Mutations in an antibody Fv modelled against a Flavobacterium lipocalin-like protein

The target is a lipocalin-like domain-containing protein from Flavobacterium: MKKTALLFSLFLLLSSCSTTNKIGSAENALNGKWNWVSSSGGFIGKTITPASENKKTILEISNSTIKKYENGNLIFESKYAIKEEPSIYGNERKMILFENDMPKQSFEVKDNKLYLSEECNDCYQSEYVRLK

The starting binder is an antibody Fv with heavy-chain and light-chain variable domains: VH: EVKLVESGGGLVKPGGSLKLSCAASGFNFLFWRMSWIRQTPEKRLEWVATIMADNLGTYYPDSVKGRFTISKDNARNTLYLQMSSLRSGDTALYYCTRRNNDIGALDVWGQGTTVTVSS VL: DVLMTQTPLSLPVSLGDQASISCRSSQSLLSKNGYNLLEWYLQKPGQSPKLLIYKASNRASGVPDRFSGSGSGTDFTLKISRVEAEDLGVYYCFQSVHLPLTFGSGTKLEIK

The site includes target Phe43, Ile88, Met102, Pro103 and Asn121 in loops, and target Ile48, Phe76, Cys123 and Tyr124 in strands. All three heavy-chain complementarity-determining regions (CDRs) contact it, along with CDR-L1 and CDR-L3. Residues are numbered sequentially along each chain, not by an antibody scheme. All structures and binding outcomes here come from computation, and none is measured. Each step mutates the best design so far, called the baseline.

Step 1. For binding to the target, the combination of heavy-chain Phe31 to Arg, Gly57 to Trp and Tyr59 to Thr is predicted to be strongly detrimental. In the baseline, Phe31 rests against target Phe76 and Met102, Tyr59 lies against target Phe43, and Gly57 grazes target Tyr124. The variant cannot be placed reliably on the target. Removing two aromatic rings from nonpolar contacts is a plausible cause, as is crowding from the tryptophan, but the effects cannot be separated.

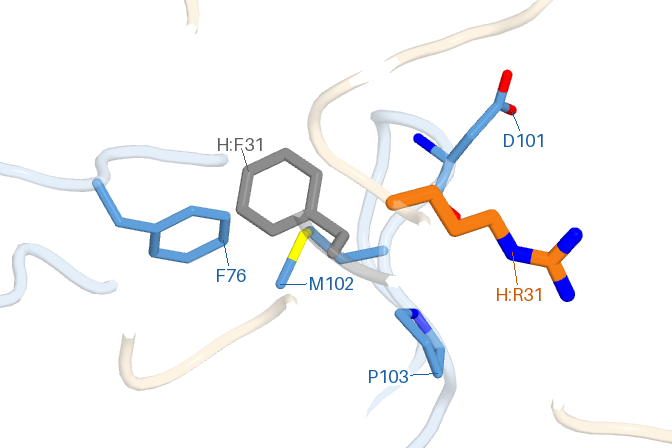
Heavy-chain Phe31 to Arg, with the old side chain in gray, the new one in orange, and target Phe76, Asp101, Met102 and Pro103 in blue. Only one of the repeated predictions is pictured each time, with dashes for its possible hydrogen bonds; the text counts only contacts that most of the models share.

Step 2. What heavy-chain Tyr59 to Asp does is reduce predicted binding. The CDR-H2 tyrosine packs against target Phe43, whereas aspartate only skims target Gly42, Phe43 and Ile44. A new contact between light-chain Leu99 and target Ile44 does not make up the difference. A short, charged side chain is probably a poor substitute for a ring beside this hydrophobic loop.

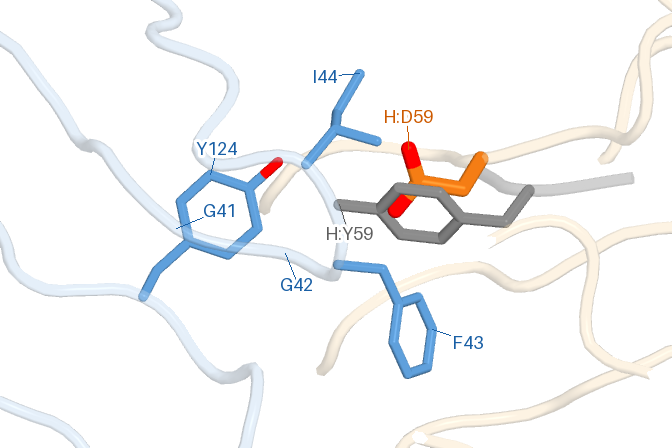
Heavy-chain Tyr59 to Asp, with target Gly42, Phe43, Ile44 and Tyr124.

Step 3. Applied to this binder, light-chain Leu99 to Val is predicted to be detrimental to binding. Leu99, in CDR-L3, also lies against target Phe43. The variant has no dependable binding geometry, so its contacts are unknown. Valine is nonpolar but shorter and branched closer to the backbone, which suggests that reach and shape matter here.

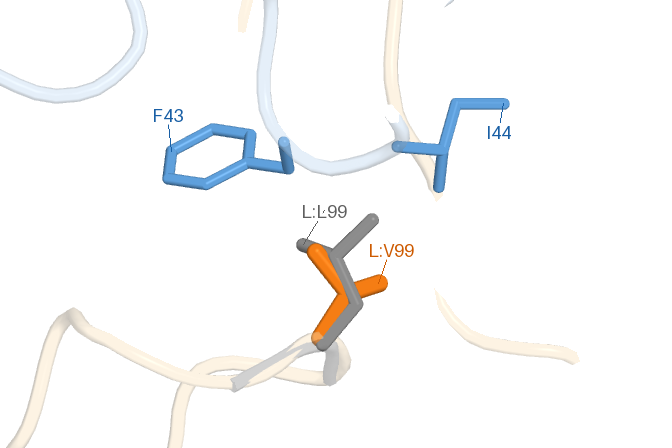
Light-chain Leu99 to Val, superimposed on the baseline pose, with target Phe43 and Ile44.

Step 4. Against the baseline, the computed outcome of light-chain Ser31 to Asn, Leu99 to Ile and Leu101 to Val is strongly negative for binding. Both leucines contact target Phe43 in the baseline, while Ser31 is only marginally in touch with target Asn121. The variant's placement is uncertain. Two beta-branched replacements may fit the phenylalanine ring poorly, although a contribution from Asn31 cannot be excluded.

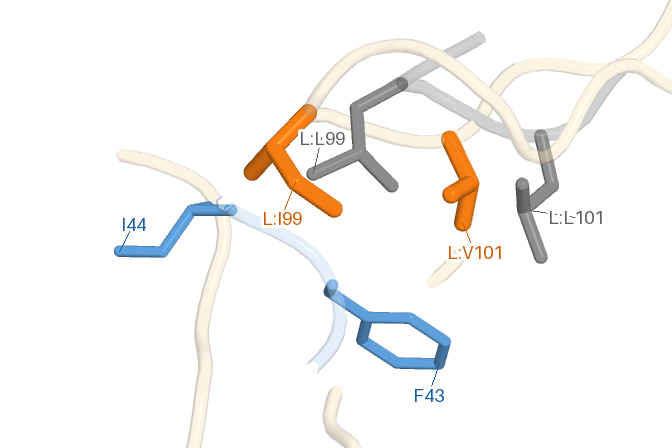
Light-chain Leu99 to Ile and Leu101 to Val, with target Phe43 and Ile44.

Step 5. There is reason to expect that heavy-chain Asp54 to Glu and Gly57 to Ser, with light-chain Val97 to Thr, make binding weaker. Glu54 replaces a faint contact with target Lys55 by a salt bridge to target Lys68, and Ser57 hydrogen-bonds to target Tyr124, which glycine only grazes. However, Thr97 loses the valine's slight contact with target Phe43, and heavy-chain Arg33 loses its hydrogen bond to the backbone of target Asn121. These losses may outweigh the new polar contacts, which also carry a cost in displaced water.

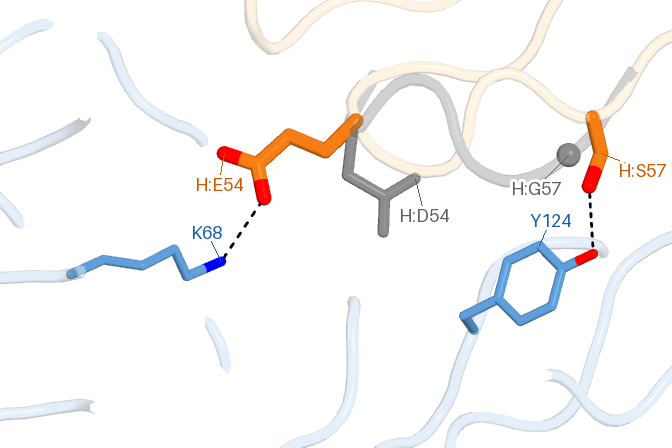
Heavy-chain Asp54 to Glu and Gly57 to Ser, with target Lys68 and Tyr124.

Step 6. For binding to the target, heavy-chain Leu56 to Glu is modelled as detrimental. The leucine sits against target Ile48 and Glu53, and no reliable complex emerges for the variant. A carboxylate here would offer less nonpolar surface to the isoleucine and could repel the target glutamate.

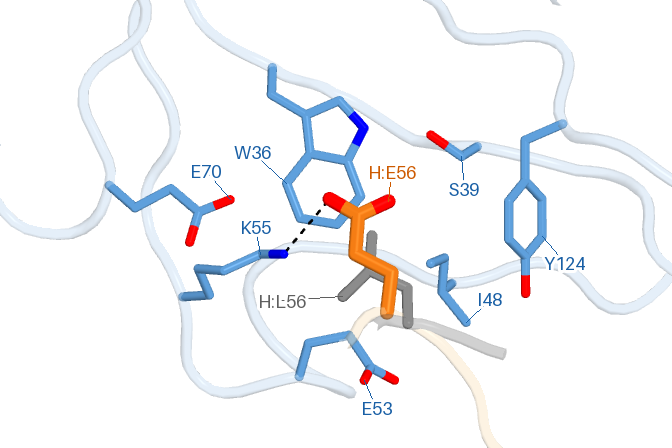
Heavy-chain Leu56 to Glu, with target Ile48, Glu53, Lys55, Glu70 and Tyr124.

Step 7. The effect of heavy-chain Tyr59 to Phe, with light-chain Asn33 to Lys and Val97 to Trp, is to reduce predicted binding sharply. In the baseline, Asn33 contacts target Ile88 and hydrogen-bonds to target Asn121, while Tyr59 packs against target Phe43 and Val97 lies at that ring's margin. The variant's pose is unresolved. Phenylalanine keeps the ring at position 59, but the missing hydroxyl, the lost asparagine amide or the bulky tryptophan could each contribute.

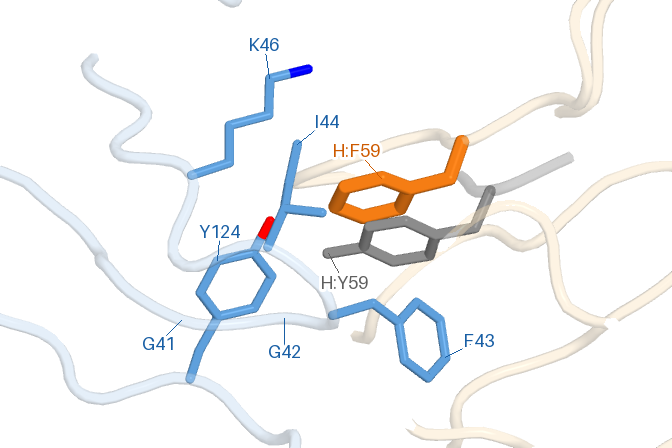
Heavy-chain Tyr59 to Phe, with target Gly42, Phe43, Ile44 and Tyr124.

Step 8. Applied together, heavy-chain Met52 to Asn and Tyr59 to Trp and light-chain Tyr35 to Ile are predicted to be detrimental to binding. The original residues lie against target Tyr124, Phe43 and Ile88, respectively. The variant yields no trustworthy pose. Changing polarity or shape at all of these contacts probably disturbs the fit, but no single mutation can be blamed.

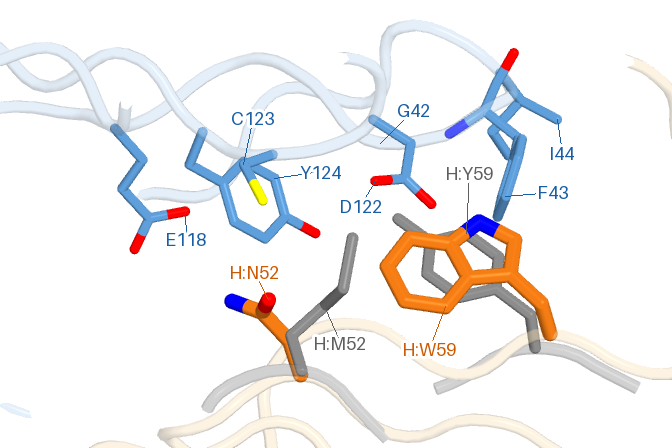
Heavy-chain Tyr59 to Trp and Met52 to Asn, with target Phe43, Cys123 and Tyr124.

Step 9. Compared with the baseline, light-chain Leu99 to Ser has a strongly negative computed outcome for binding. The leucine that meets target Phe43 gives way to a small polar residue, and the complex cannot be modelled with confidence. The loss is larger than with valine in step 3, consistent with a need for both nonpolar character and reach.

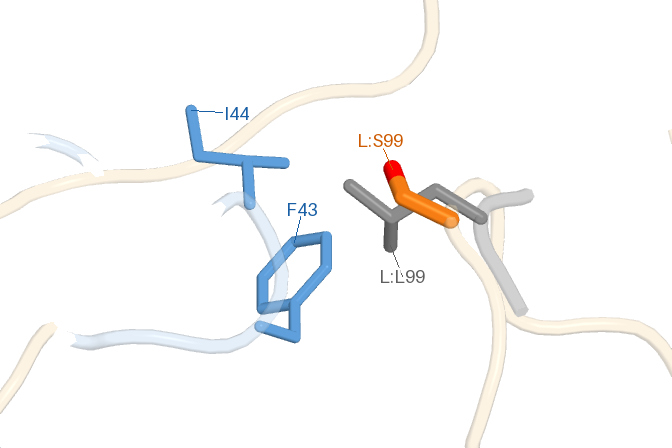
Light-chain Leu99 to Ser, with target Phe43 and Ile44.

Step 10. There is reason to expect that heavy-chain Leu106 to Met, with light-chain Ser31 to Asn and Leu37 to Ile, leaves binding about the same. Neither residue at position 106 contacts the target consistently, and Asn31, like serine, only brushes target Asn121. Ile37 gives up the leucine's packing against Asn121, so that contact may be dispensable or its loss offset. The starting design remains the baseline.

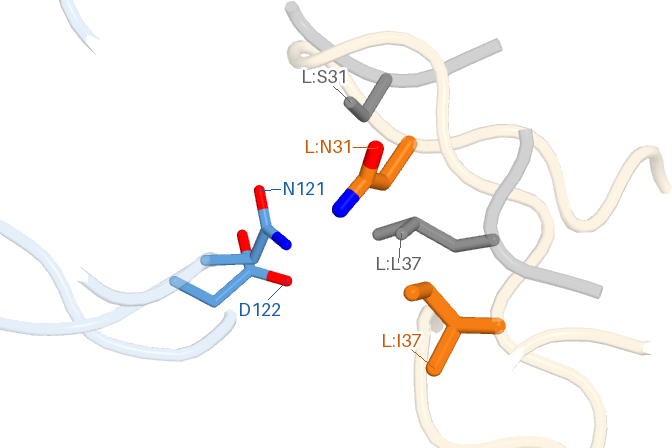
Light-chain Ser31 to Asn and Leu37 to Ile, with target Asn121 and Asp122.

Step 11. For binding to the target, heavy-chain Gly104 to Asp is predicted to be strongly beneficial. The CDR-H3 glycine makes no persistent contact, whereas aspartate hydrogen-bonds to the backbone of target Asn121. Elsewhere, heavy-chain Trp32 gains packing against target Asp101, and heavy-chain Leu56 gains packing and a backbone hydrogen bond with target Tyr124. A carboxylate is a good acceptor for a backbone amide, and this added anchor may seat the neighboring CDRs more closely. The variant becomes the baseline.

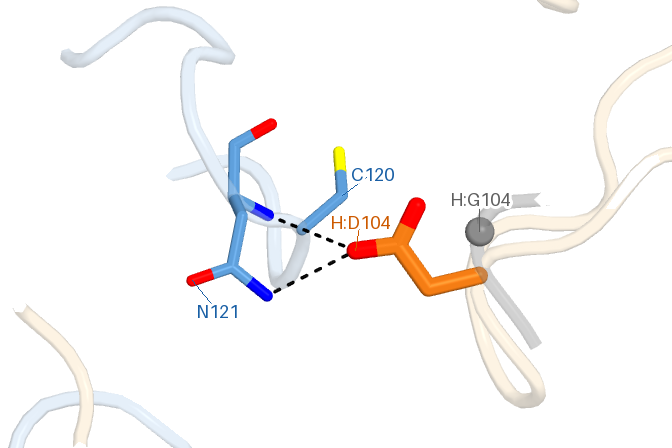
Heavy-chain Gly104 to Asp, with target Cys120 and Asn121.

Step 12. What heavy-chain Asp54 to Glu and Leu56 to His do, together with light-chain Ser31 to Asn, is boost predicted binding. In this baseline, Asp54 already forms a salt bridge with target Lys68, close to the like charge of target Glu70. Glu54 keeps both relationships and also approaches target Glu118, a possible source of repulsion. His56 preserves the leucine's packing against target Ile48 and Tyr124 and its backbone hydrogen bond to the latter. Asn31 turns a glancing contact with target Asn121 into a hydrogen bond. That bond may explain the gain, but the mutation is not isolated and forms no such bond in step 10. All three mutations are carried forward.

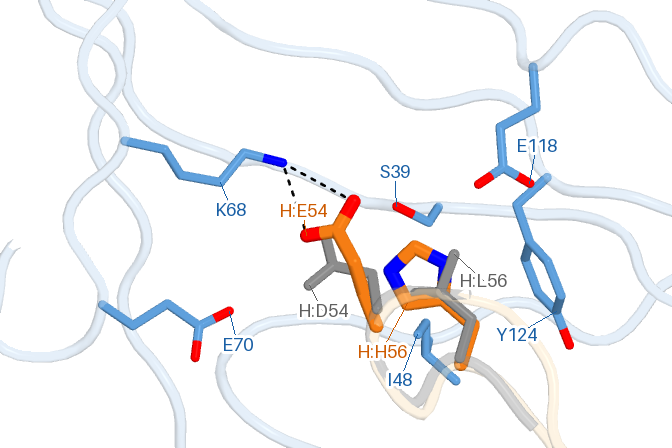
Heavy-chain Leu56 to His and Asp54 to Glu, with target Ile48, Lys68, Glu70, Glu118 and Tyr124.

Step 13. Applied to the new baseline, heavy-chain His56 to Leu, Arg99 to Asn and Asp102 to Glu are predicted to be detrimental to binding. Leu56 makes the same contacts as histidine, and position 99 has no stable target contact before or after. Glu102 loses a marginal contact with target Lys104, while heavy-chain Asp104 gains packing against target Cys120. These small differences do not explain the loss, and the mutations are not kept.

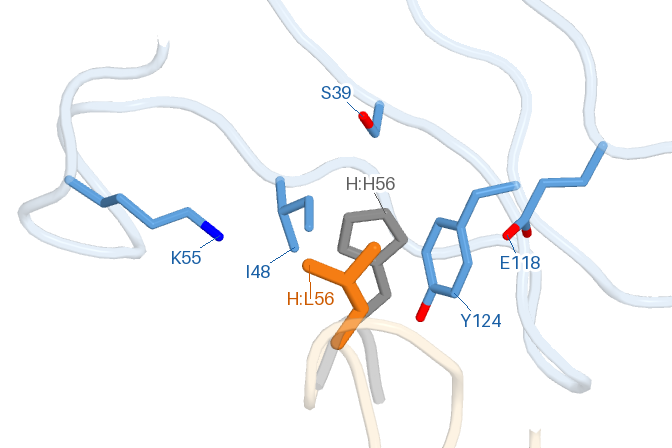
Heavy-chain His56 to Leu, with target Ser39, Ile48 and Tyr124.

Step 14. Against the baseline, the computed outcome of heavy-chain Asp102 to Glu alone is essentially flat for binding. Either acidic side chain only just reaches target Lys104, and the baseline is retained. The loss in step 13 therefore more likely involves heavy-chain position 56, position 99 or both.

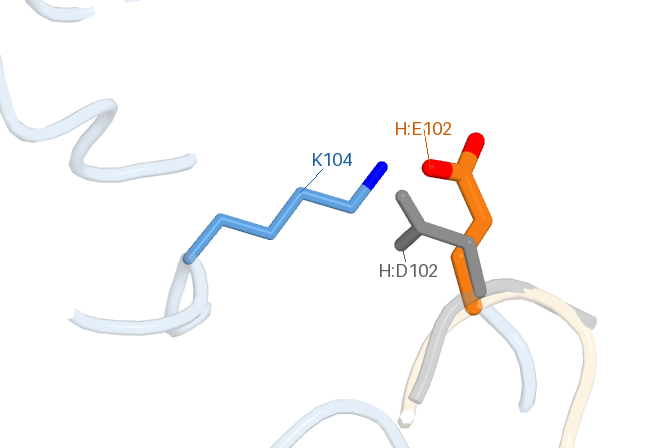
Heavy-chain Asp102 to Glu, with target Lys104.

The best design overall is that of step 12, carrying heavy-chain Asp54 to Glu, Leu56 to His and Gly104 to Asp, and light-chain Ser31 to Asn. It is predicted to bind far better than the starting design, and its interface is modelled with confidence.

Final sequence: VH: EVKLVESGGGLVKPGGSLKLSCAASGFNFLFWRMSWIRQTPEKRLEWVATIMAENHGTYYPDSVKGRFTISKDNARNTLYLQMSSLRSGDTALYYCTRRNNDIDALDVWGQGTTVTVSS VL: DVLMTQTPLSLPVSLGDQASISCRSSQSLLNKNGYNLLEWYLQKPGQSPKLLIYKASNRASGVPDRFSGSGSGTDFTLKISRVEAEDLGVYYCFQSVHLPLTFGSGTKLEIK

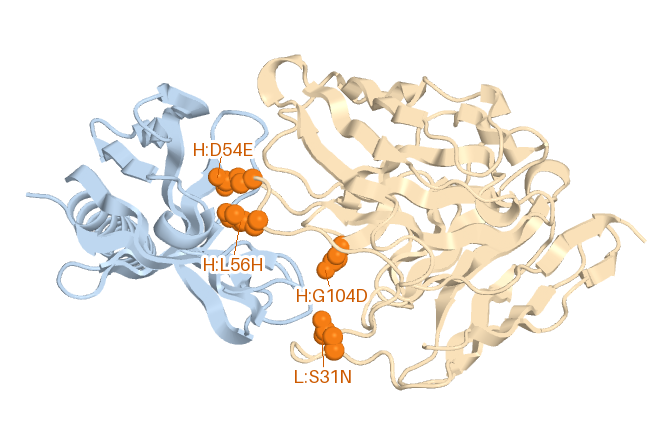
The final complex, with the target in pale blue, the binder in pale orange and the side chains that differ from the start as orange spheres.

The predictions favor a binder that surrounds target Phe43 with well-fitted hydrophobic side chains: leucines at light-chain 99 and 101, methionine at heavy-chain 52 and tyrosine at heavy-chain 59. In the final model, that tyrosine also hydrogen-bonds to the Phe43 backbone and to target Tyr124. Aromatic residues cover other nonpolar patches, with heavy-chain Phe31 on target Phe76 and Met102, heavy-chain Trp32 on target Pro103 and light-chain Tyr35 on target Ile88, although none of these is tested alone.

Around target Asn121, the predictions favor hydrogen-bonding partners. Heavy-chain Asp104 has the clearest support, and it is joined by heavy-chain Arg33 and light-chain Asn31 and Asn33. Heavy-chain Glu54 facing target Lys68 and heavy-chain His56 against target Ile48 and Tyr124 are favored as a set with light-chain Asn31.

The predictions argue against shorter, beta-branched or charged replacements around target Phe43, and against an acidic residue at heavy-chain 56. They also suggest that a new salt bridge or hydrogen bond need not help when existing contacts are lost along with it.